Student: The target is a bacterial YdhG-like domain-containing protein.

Target sequence: MAKSTAETVEEYIQELPEFRRETIEKIRELILNNLPDGYEETMNWGMISYEIPLETYPDTYNNQPLNYLGLAAQKKHNALYLMSVYQDEELQDWLEEQFEEANKPMDMGRSCLRFQNINDLPLDAIATIIAKHTPEDFIAAYEETRK

Starting minibinder: MKTREELKKEAEKALFKLYEKAKKSGNEDAEFLYKLYEIVKSINPENIPEKAEELKNFDSEKDFDDIISAVLLL

Here is the predicted structure of the unmutated complex.
């Protein structure tokens, strides 16, 4: 399954194999229920992306809207891109503890949490991370890493 | 020793190599890797972080998620 060229989130979801849709839709709903105001859901990076629009914050170094979260159906797994966790060692340690307490193995790369189905994730912990940073907080963190 | 211009050129070269390898092996994500290369090419050299060097160490078949993360974080 190639990286998507879908232009809308609904188009992306409709393109998925049926057995992948339920998991992606459930995580999308979790994001939308917990995401602070000011982020925009859109297709970018070949995935469902939650971004700060360039109209709000144009001063990004890669000329893309600042990305807070990403949700992708990859070839062999689903992926959540958690930019706030990557930038915060304490938050990453906390998330590791949540997986351990839930007795679930954590499969995380640089900023990408990989999973097959909804039962692989400690959903309350994921919701906490989603809600963690307002756009203002996330911009401040971004600017701090660029000093 | 490396200047920001050298770092940027190395990052561009690394992504282009990932694209070329994917294209030659028939990897259906070659075109997406080319889009990532275009993003890096657009970055002002003054803004490229030293961590961009990590792009040299990725393989397009094994490290796809990490390649995306690395470019997102530039």
């Amino acid at each position: 399954m190639a990286k998507s060229t879908a232009e809308t989130v609904e188009e992306y979801i409709q393109e998925l194999p049926e057995f992948r849709r339920e998991t992606i839709e459930k995580i999308r709903e979790l994001i939308l229920n917990n995401l602070p105001d000011g982020y925009e859901e859109t297709m970018n990076w070949g995935m469902i992306s939650y971004e700060i629009p360039l109209e709000t914050y144009p001063d990004t170094y890669n000329n893309q809207p600042l990305n807070y979260l990403g949700l992708a159906a990859q070839k062999k797994h689903n992926a959540l891109y958690l930019m706030s966790v990557y930038q915060d060692e304490e938050l990453q340690d906390w998330l590791e503890e949540q997986f351990e307490e839930a007795n679930k193995p954590m499969d995380m790369g640089r900023s990408c949490l990989r999973f097959q189905n909804i039962n692989d994730l400690p959903l309350d912990a994921i919701a906490t991370i989603i809600a963690k940073h307002t756009p203002e907080d996330f911009i401040a963190a971004y600017e701090e890493t660029r000093k | 020793m490396k200047t920001r211009e050298e770092l940027k050129k190395e990052a561009e070269k690394a992504l282009f190599k990932l694209y070329e390898k994917a294209k030659k092996s028939g990897n259906e994500d070659a075109e997406f890797l080319y889009k990532l290369y275009e993003i890096v090419k657009s970055i002002n050299p003054e803004n490229i972080p030293e961590k961009a060097e990590e792009l040299k160490n990725f393989d397009s078949e094994k490290d796809f998620d990490d390649i995306i993360s690395a470019v997102l974080l530039l």

All structures and binding effects here are predictions, with nothing made or measured.

The first mutant combines F32E, I39Y and D66W. Binder Phe32 rests on target Lys3 and Trp45, Ile39 on target Trp45 and Gln64, and Asp66 hydrogen-bonds to target Arg110's backbone. What happens?

Tutor: Computed binding goes down sharply, and no reliable pose emerges. Charge beside Trp45 or added bulk could be responsible. The starting design remains our reference.

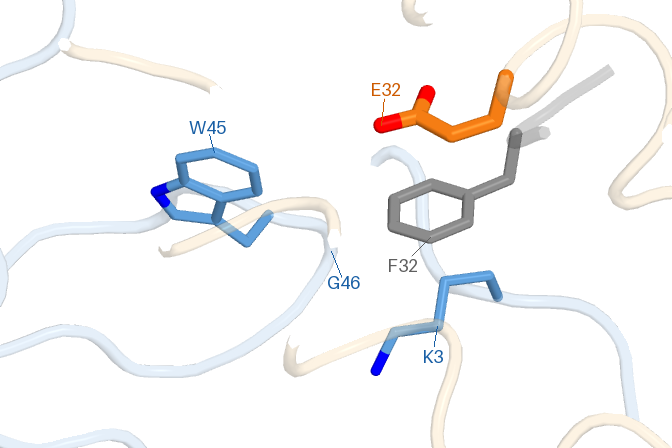
F32E overlaid on the reference pose near target Lys3 and Trp45, with the old side chain gray, the new orange and target residues blue. Only one of the repeated predictions is pictured each time, with dashes for its possible hydrogen bonds; only those that persist from model to model count as bonds in the text.

Student: What about F32Y, D65L and D66N? Binder Asp65 hydrogen-bonds to target Gln74, His77 and Tyr81 and salt-bridges Arg114.

Tutor: They are predicted to be deleterious. In a different pose, Tyr32 has no stable partner, Leu65 touches target Tyr81, and Asn66 touches target Arg110 and Cys112. Losing Asp65's polar network probably contributes.

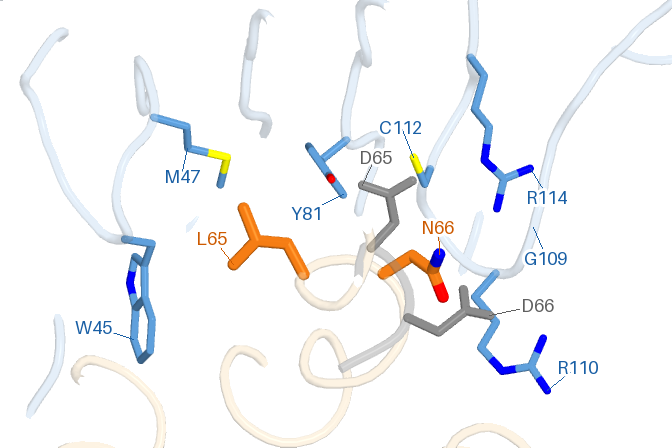
D65L and D66N near target Tyr81, Arg110 and Arg114.

Student: And E28L, I39V and D65N? Binder Glu28 bonds to the backbone of target Met1 and Ala2 and touches Lys75.

Tutor: Computed binding goes down. Leu28 touches only target Met1, while Val39 adds target Asn62. Asn65 keeps bonds to target Gln74 and Tyr81 but loses His77 and Arg114, suggesting that the charge matters.

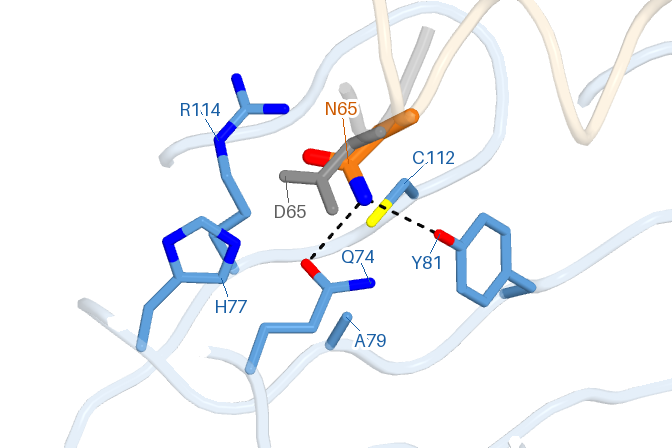
D65N near target Gln74, His77, Tyr81 and Arg114.

Student: L36M and V71H replace two residues lying against target Trp45. Val71's backbone also bonds to target Asn62.

Tutor: The pair is predicted to be strongly deleterious. The binder cannot be placed reliably; perhaps polar histidine fits poorly against the tryptophan.

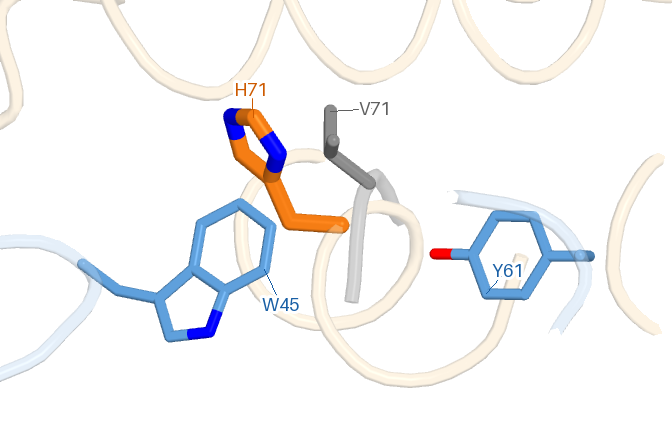
V71H near target Trp45 and Tyr61.

Student: What does L74A do? Binder Leu74 bonds to target Arg146 through its backbone.

Tutor: Computed binding goes down steeply, leaving no dependable pose. Alanine has the same backbone, so the contacts don't explain this.

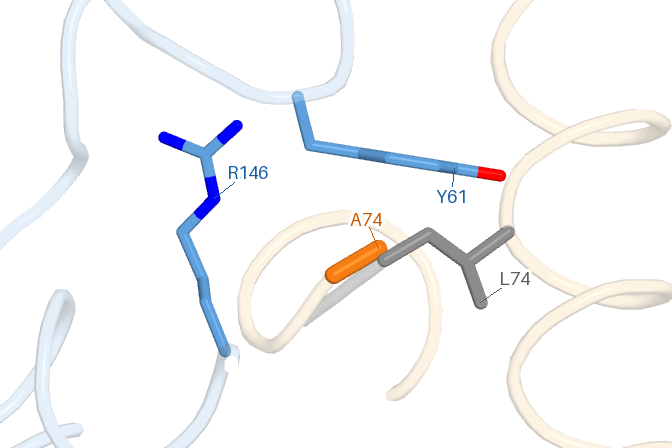
L74A near target Tyr61 and Arg146.

Student: And L72M? Binder Leu72 sits against target Trp45, Asn67 and Met83.

Tutor: It is predicted to be beneficial and becomes the reference. Met72 keeps those partners, adds target Met47 and Tyr81, and bonds through its backbone to target Asn62. A longer, flexible chain probably fills this largely hydrophobic pocket better.

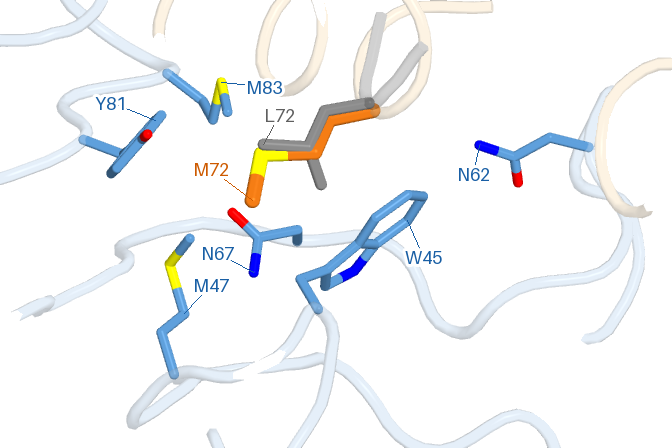
L72M among target Trp45, Met47, Tyr81 and Met83.

Student: I43V with M72F changes that methionine and binder Ile43, which touches target Tyr61 and Asn62.

Tutor: Here computed binding goes far down. Val43 loses Tyr61. Phe72 keeps the pocket neighbours, but hydrogen bonds to target Asn62 and Asn63 disappear. The rigid ring may unseat the binder from that loop.

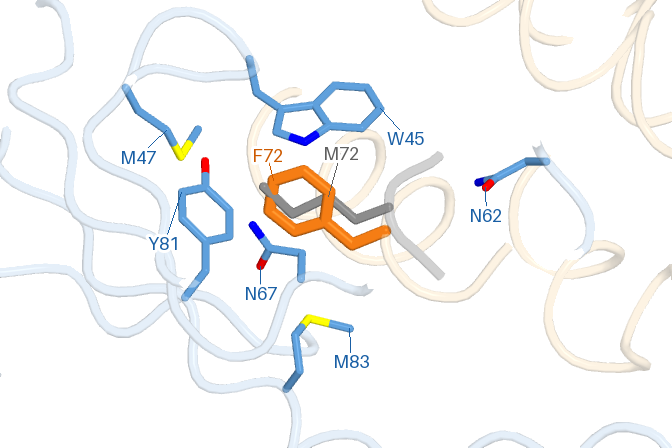
M72F among target Trp45, Asn62, Tyr81 and Met83.

Student: How about E28S, N47R and L74M? Glu28 holds the target's N-terminus, Asn47 touches target Tyr61, and Leu74 now grazes target Tyr61, Asn62 and Tyr142.

Tutor: Computed binding goes up, and all three join the reference. Arg47 keeps Tyr61, salt-bridges target Asp59 and bonds to target Thr60's backbone. Ser28 touches target Ala2, and Met74's backbone bonds to target Arg146. The new charge pair plausibly helps, though no mutation is isolated.

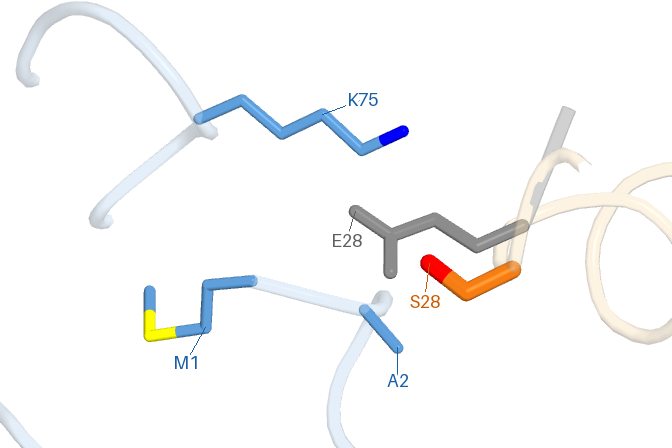
E28S near target Met1, Ala2 and Lys75.

Student: Next come F58R and D65H. Binder Phe58 skims target Arg110, and Asp65 holds its polar network.

Tutor: This mutant is predicted to be strongly deleterious. Arg58 brings positive charge near Arg110, while His65 keeps the hydrogen bonds but loses the salt bridge to target Arg114. Both probably worsen the electrostatics.

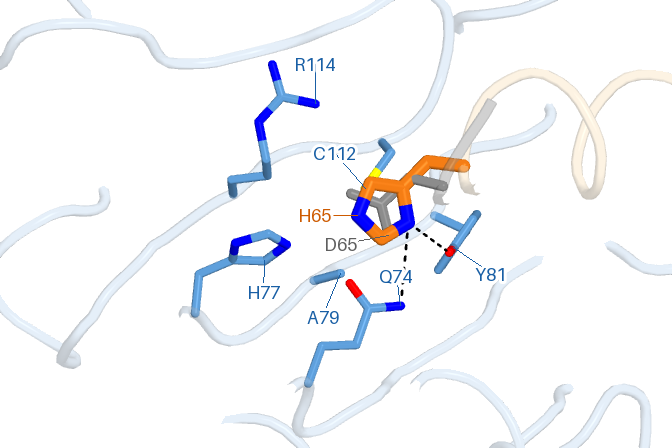
D65H near target Gln74, His77, Tyr81 and Arg114.

Student: And I43N with I68F? Ile43 lies against target Tyr61 and Asn62, Ile68 against target Met47 and Tyr81.

Tutor: Computed binding goes down sharply. Asn43 bonds to Tyr61's backbone and Phe68 adds target Trp45 and Met83, but the pose shifts and bonds to target Lys3 and Lys75 vanish. The ring may be too bulky.

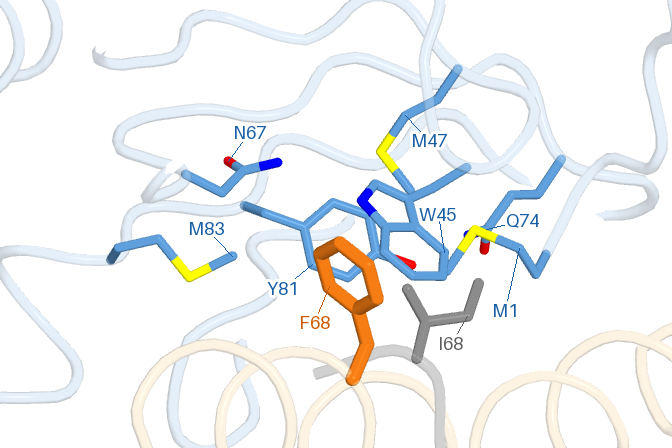
I68F among target Trp45, Met47, Tyr81 and Met83.

Student: R47Q and D65E alter the binder's partners for target Asp59 and Arg114. How do they fare?

Tutor: Together they are predicted to be strongly deleterious. Gln47 retains only target Tyr61. Glu65 keeps its salt bridge but stops hydrogen-bonding to target Gln74 and Tyr81. Arginine's charge and aspartate's shorter reach may both matter.

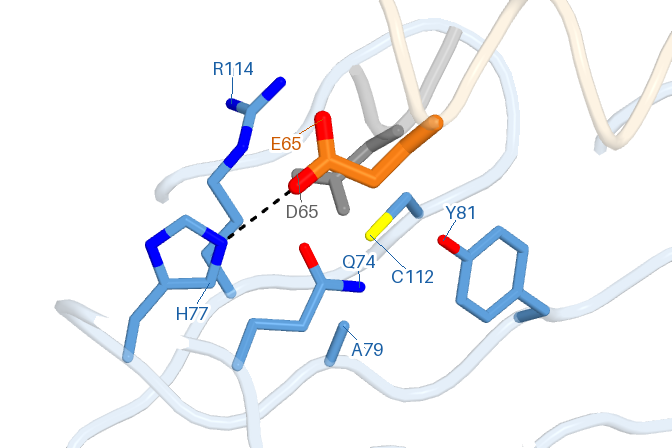
D65E near target Gln74, His77, Tyr81 and Arg114.

Student: What about the reversions R47N and M72L, plus L73Y? Binder Leu73 touches target Met83 and Tyr86, and its backbone bonds to target Arg146.

Tutor: Computed binding goes down. Asn47 gives up target Asp59 and Thr60, Leu72 loses target Met47, and Tyr73 leans on Arg146 instead of Met83. The reversions could account for this, leaving tyrosine's effect uncertain.

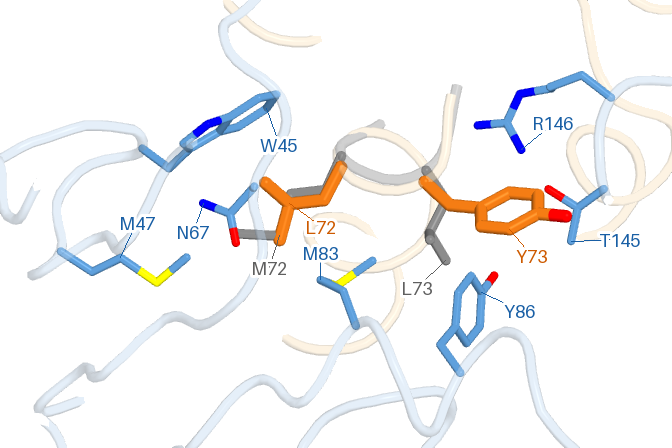
M72L and L73Y near target Met47, Met83, Tyr86 and Arg146.

Student: And S28K with I39V? Ser28 touches target Ala2, and Ile39 target Trp45 and Gln64.

Tutor: The combination is predicted to be strongly deleterious. Lys28 keeps Ala2, while Val39 trades Trp45 for target Asn62. Poorer cover of the tryptophan may contribute, but hardly explains so large a drop.

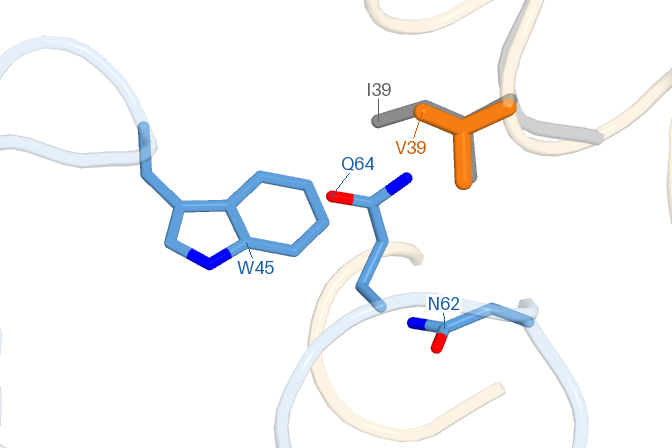
I39V near target Trp45, Asn62 and Gln64.

Student: What of D66T alone? Binder Asp66 touches target Arg110 and bonds to its backbone.

Tutor: It is predicted to be neutral, so the reference stands. Thr66 rests against target Gly109 and Arg110 without that bond, which seems dispensable.

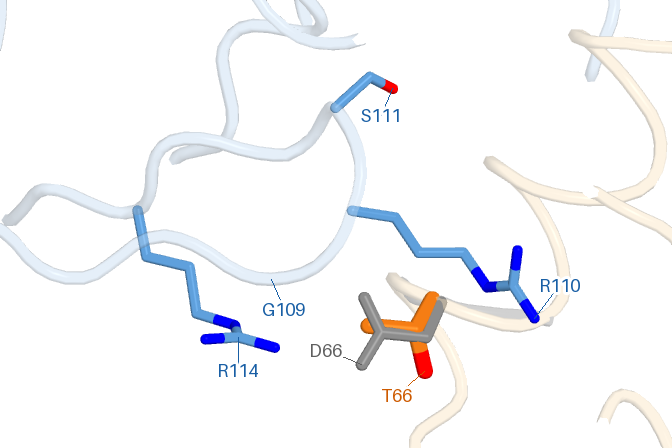
D66T near target Gly109 and Arg110.

Student: I68A shortens the side chain facing target Met47 and Tyr81.

Tutor: With that mutation, computed binding goes down. Ala68 only grazes Tyr81, probably leaving hydrophobic space unfilled.

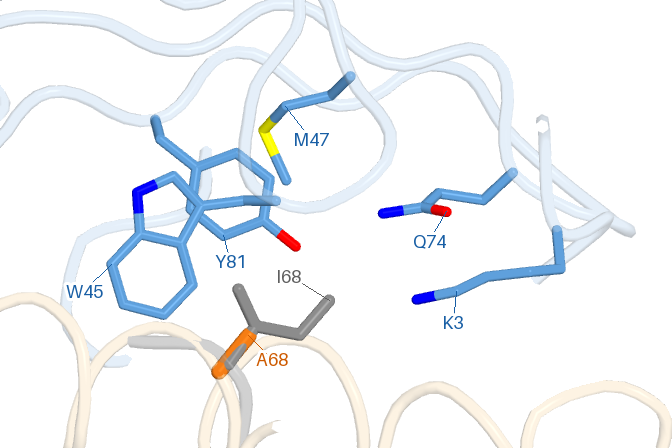
I68A near target Met47 and Tyr81.

Student: How about F32I and M74L? Phe32 rests on target Lys3 and Trp45, and Met74's backbone bonds to target Arg146.

Tutor: Computed binding is about level, and neither is kept. Ile32 moves to target Gly46, and Leu74 only brushes the target. Binder Ile68 now reaches Trp45, perhaps compensating.

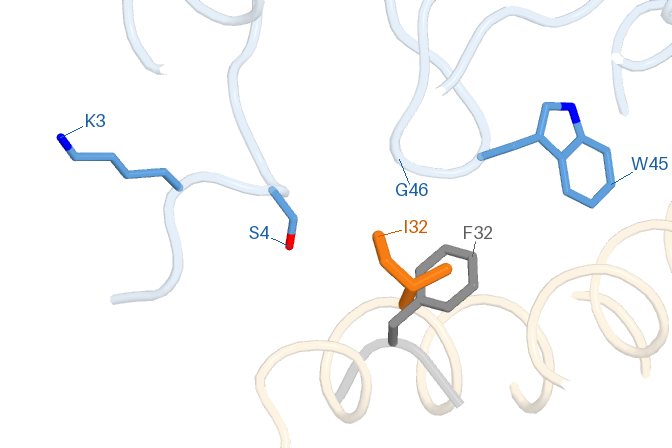
F32I near target Lys3, Trp45 and Gly46.

Student: And R47L, F58M and D65E? The old residues face target Asp59, Arg110 and Arg114, respectively.

Tutor: They are predicted to be strongly deleterious. Leu47 keeps only target Tyr61, Met58 touches Arg110, and Glu65 lacks the hydrogen bond to target Tyr81. Again, removing arginine and lengthening aspartate are likely causes that can't be separated.

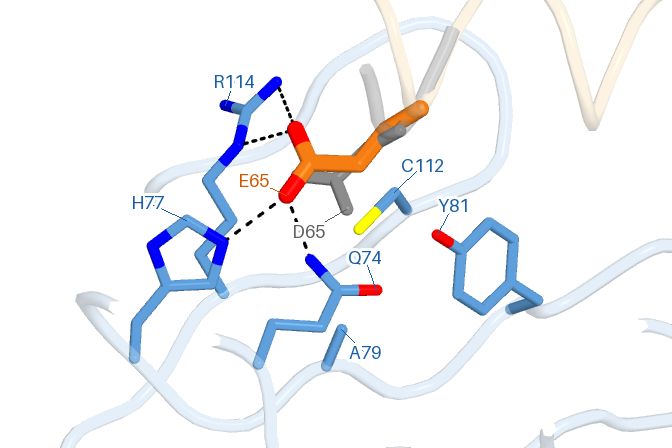
D65E among target Gln74, His77, Tyr81 and Arg114.

Student: What about F32R and I43M? Phe32 still touches target Lys3 and Trp45, and Ile43 target Tyr61 and Asn62.

Tutor: Computed binding goes up, making this the reference. Arg32 hydrogen-bonds to target Gln74 and the backbones of target Trp45 and Gly46, while Met43 keeps isoleucine's partners. Arginine's long reach to these acceptors may explain the gain, though methionine could contribute.

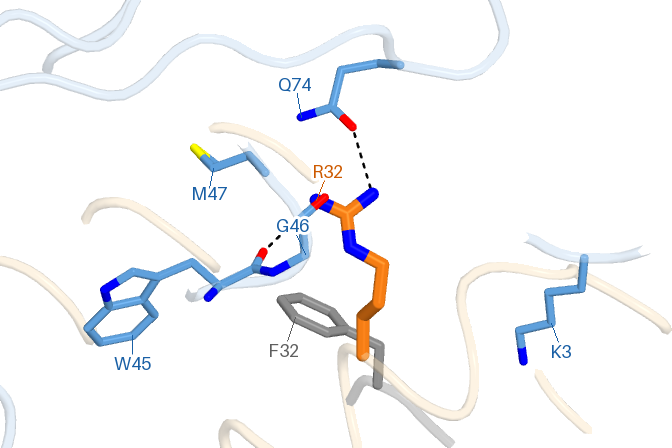
F32R near target Trp45, Gly46 and Gln74.

Student: Which design is best overall?

Tutor: This one, carrying E28S, F32R, I43M, N47R, L72M and L74M. Its predicted binding is far better than the starting design's, with a confidently modelled interface.

Final sequence: MKTREELKKEAEKALFKLYEKAKKSGNSDAERLYKLYEIVKSMNPERIPEKAEELKNFDSEKDFDDIISAVMLM

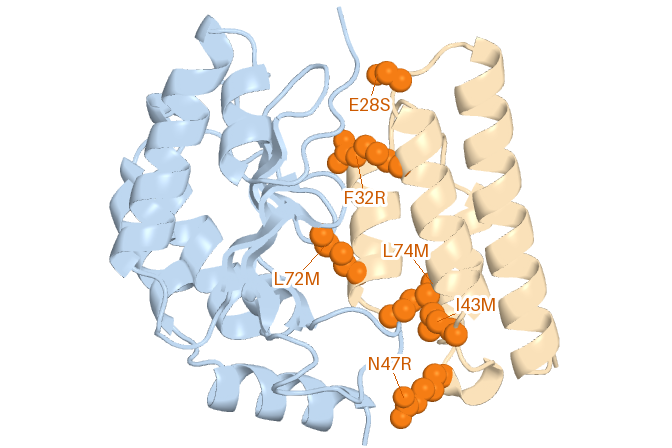
The final complex, with the target pale blue, the binder pale orange and mutated side chains as orange spheres.

Student: So what does this target want from a binder?

Tutor: The predictions favor closely fitted hydrophobic side chains over target Trp45, Met47, Tyr81 and Met83: flexible Met72, supported by binder Leu36, Ile39, Ile68, Val71 and Leu73. Around that core, they favor a short acid, Asp65, facing target Arg114, and long donors, Arg47 reaching target Asp59 and Arg32 reaching the target backbone. Binder position 66 tolerates threonine.

They disfavor alanine at binder positions 68 and 74. Less certainly, because the mutations come in combinations, they disfavor replacing Asp65 or Arg47, shortening Ile39, placing rings at 68, 71 or 72, and adding positive charge at 58 beside target Arg110.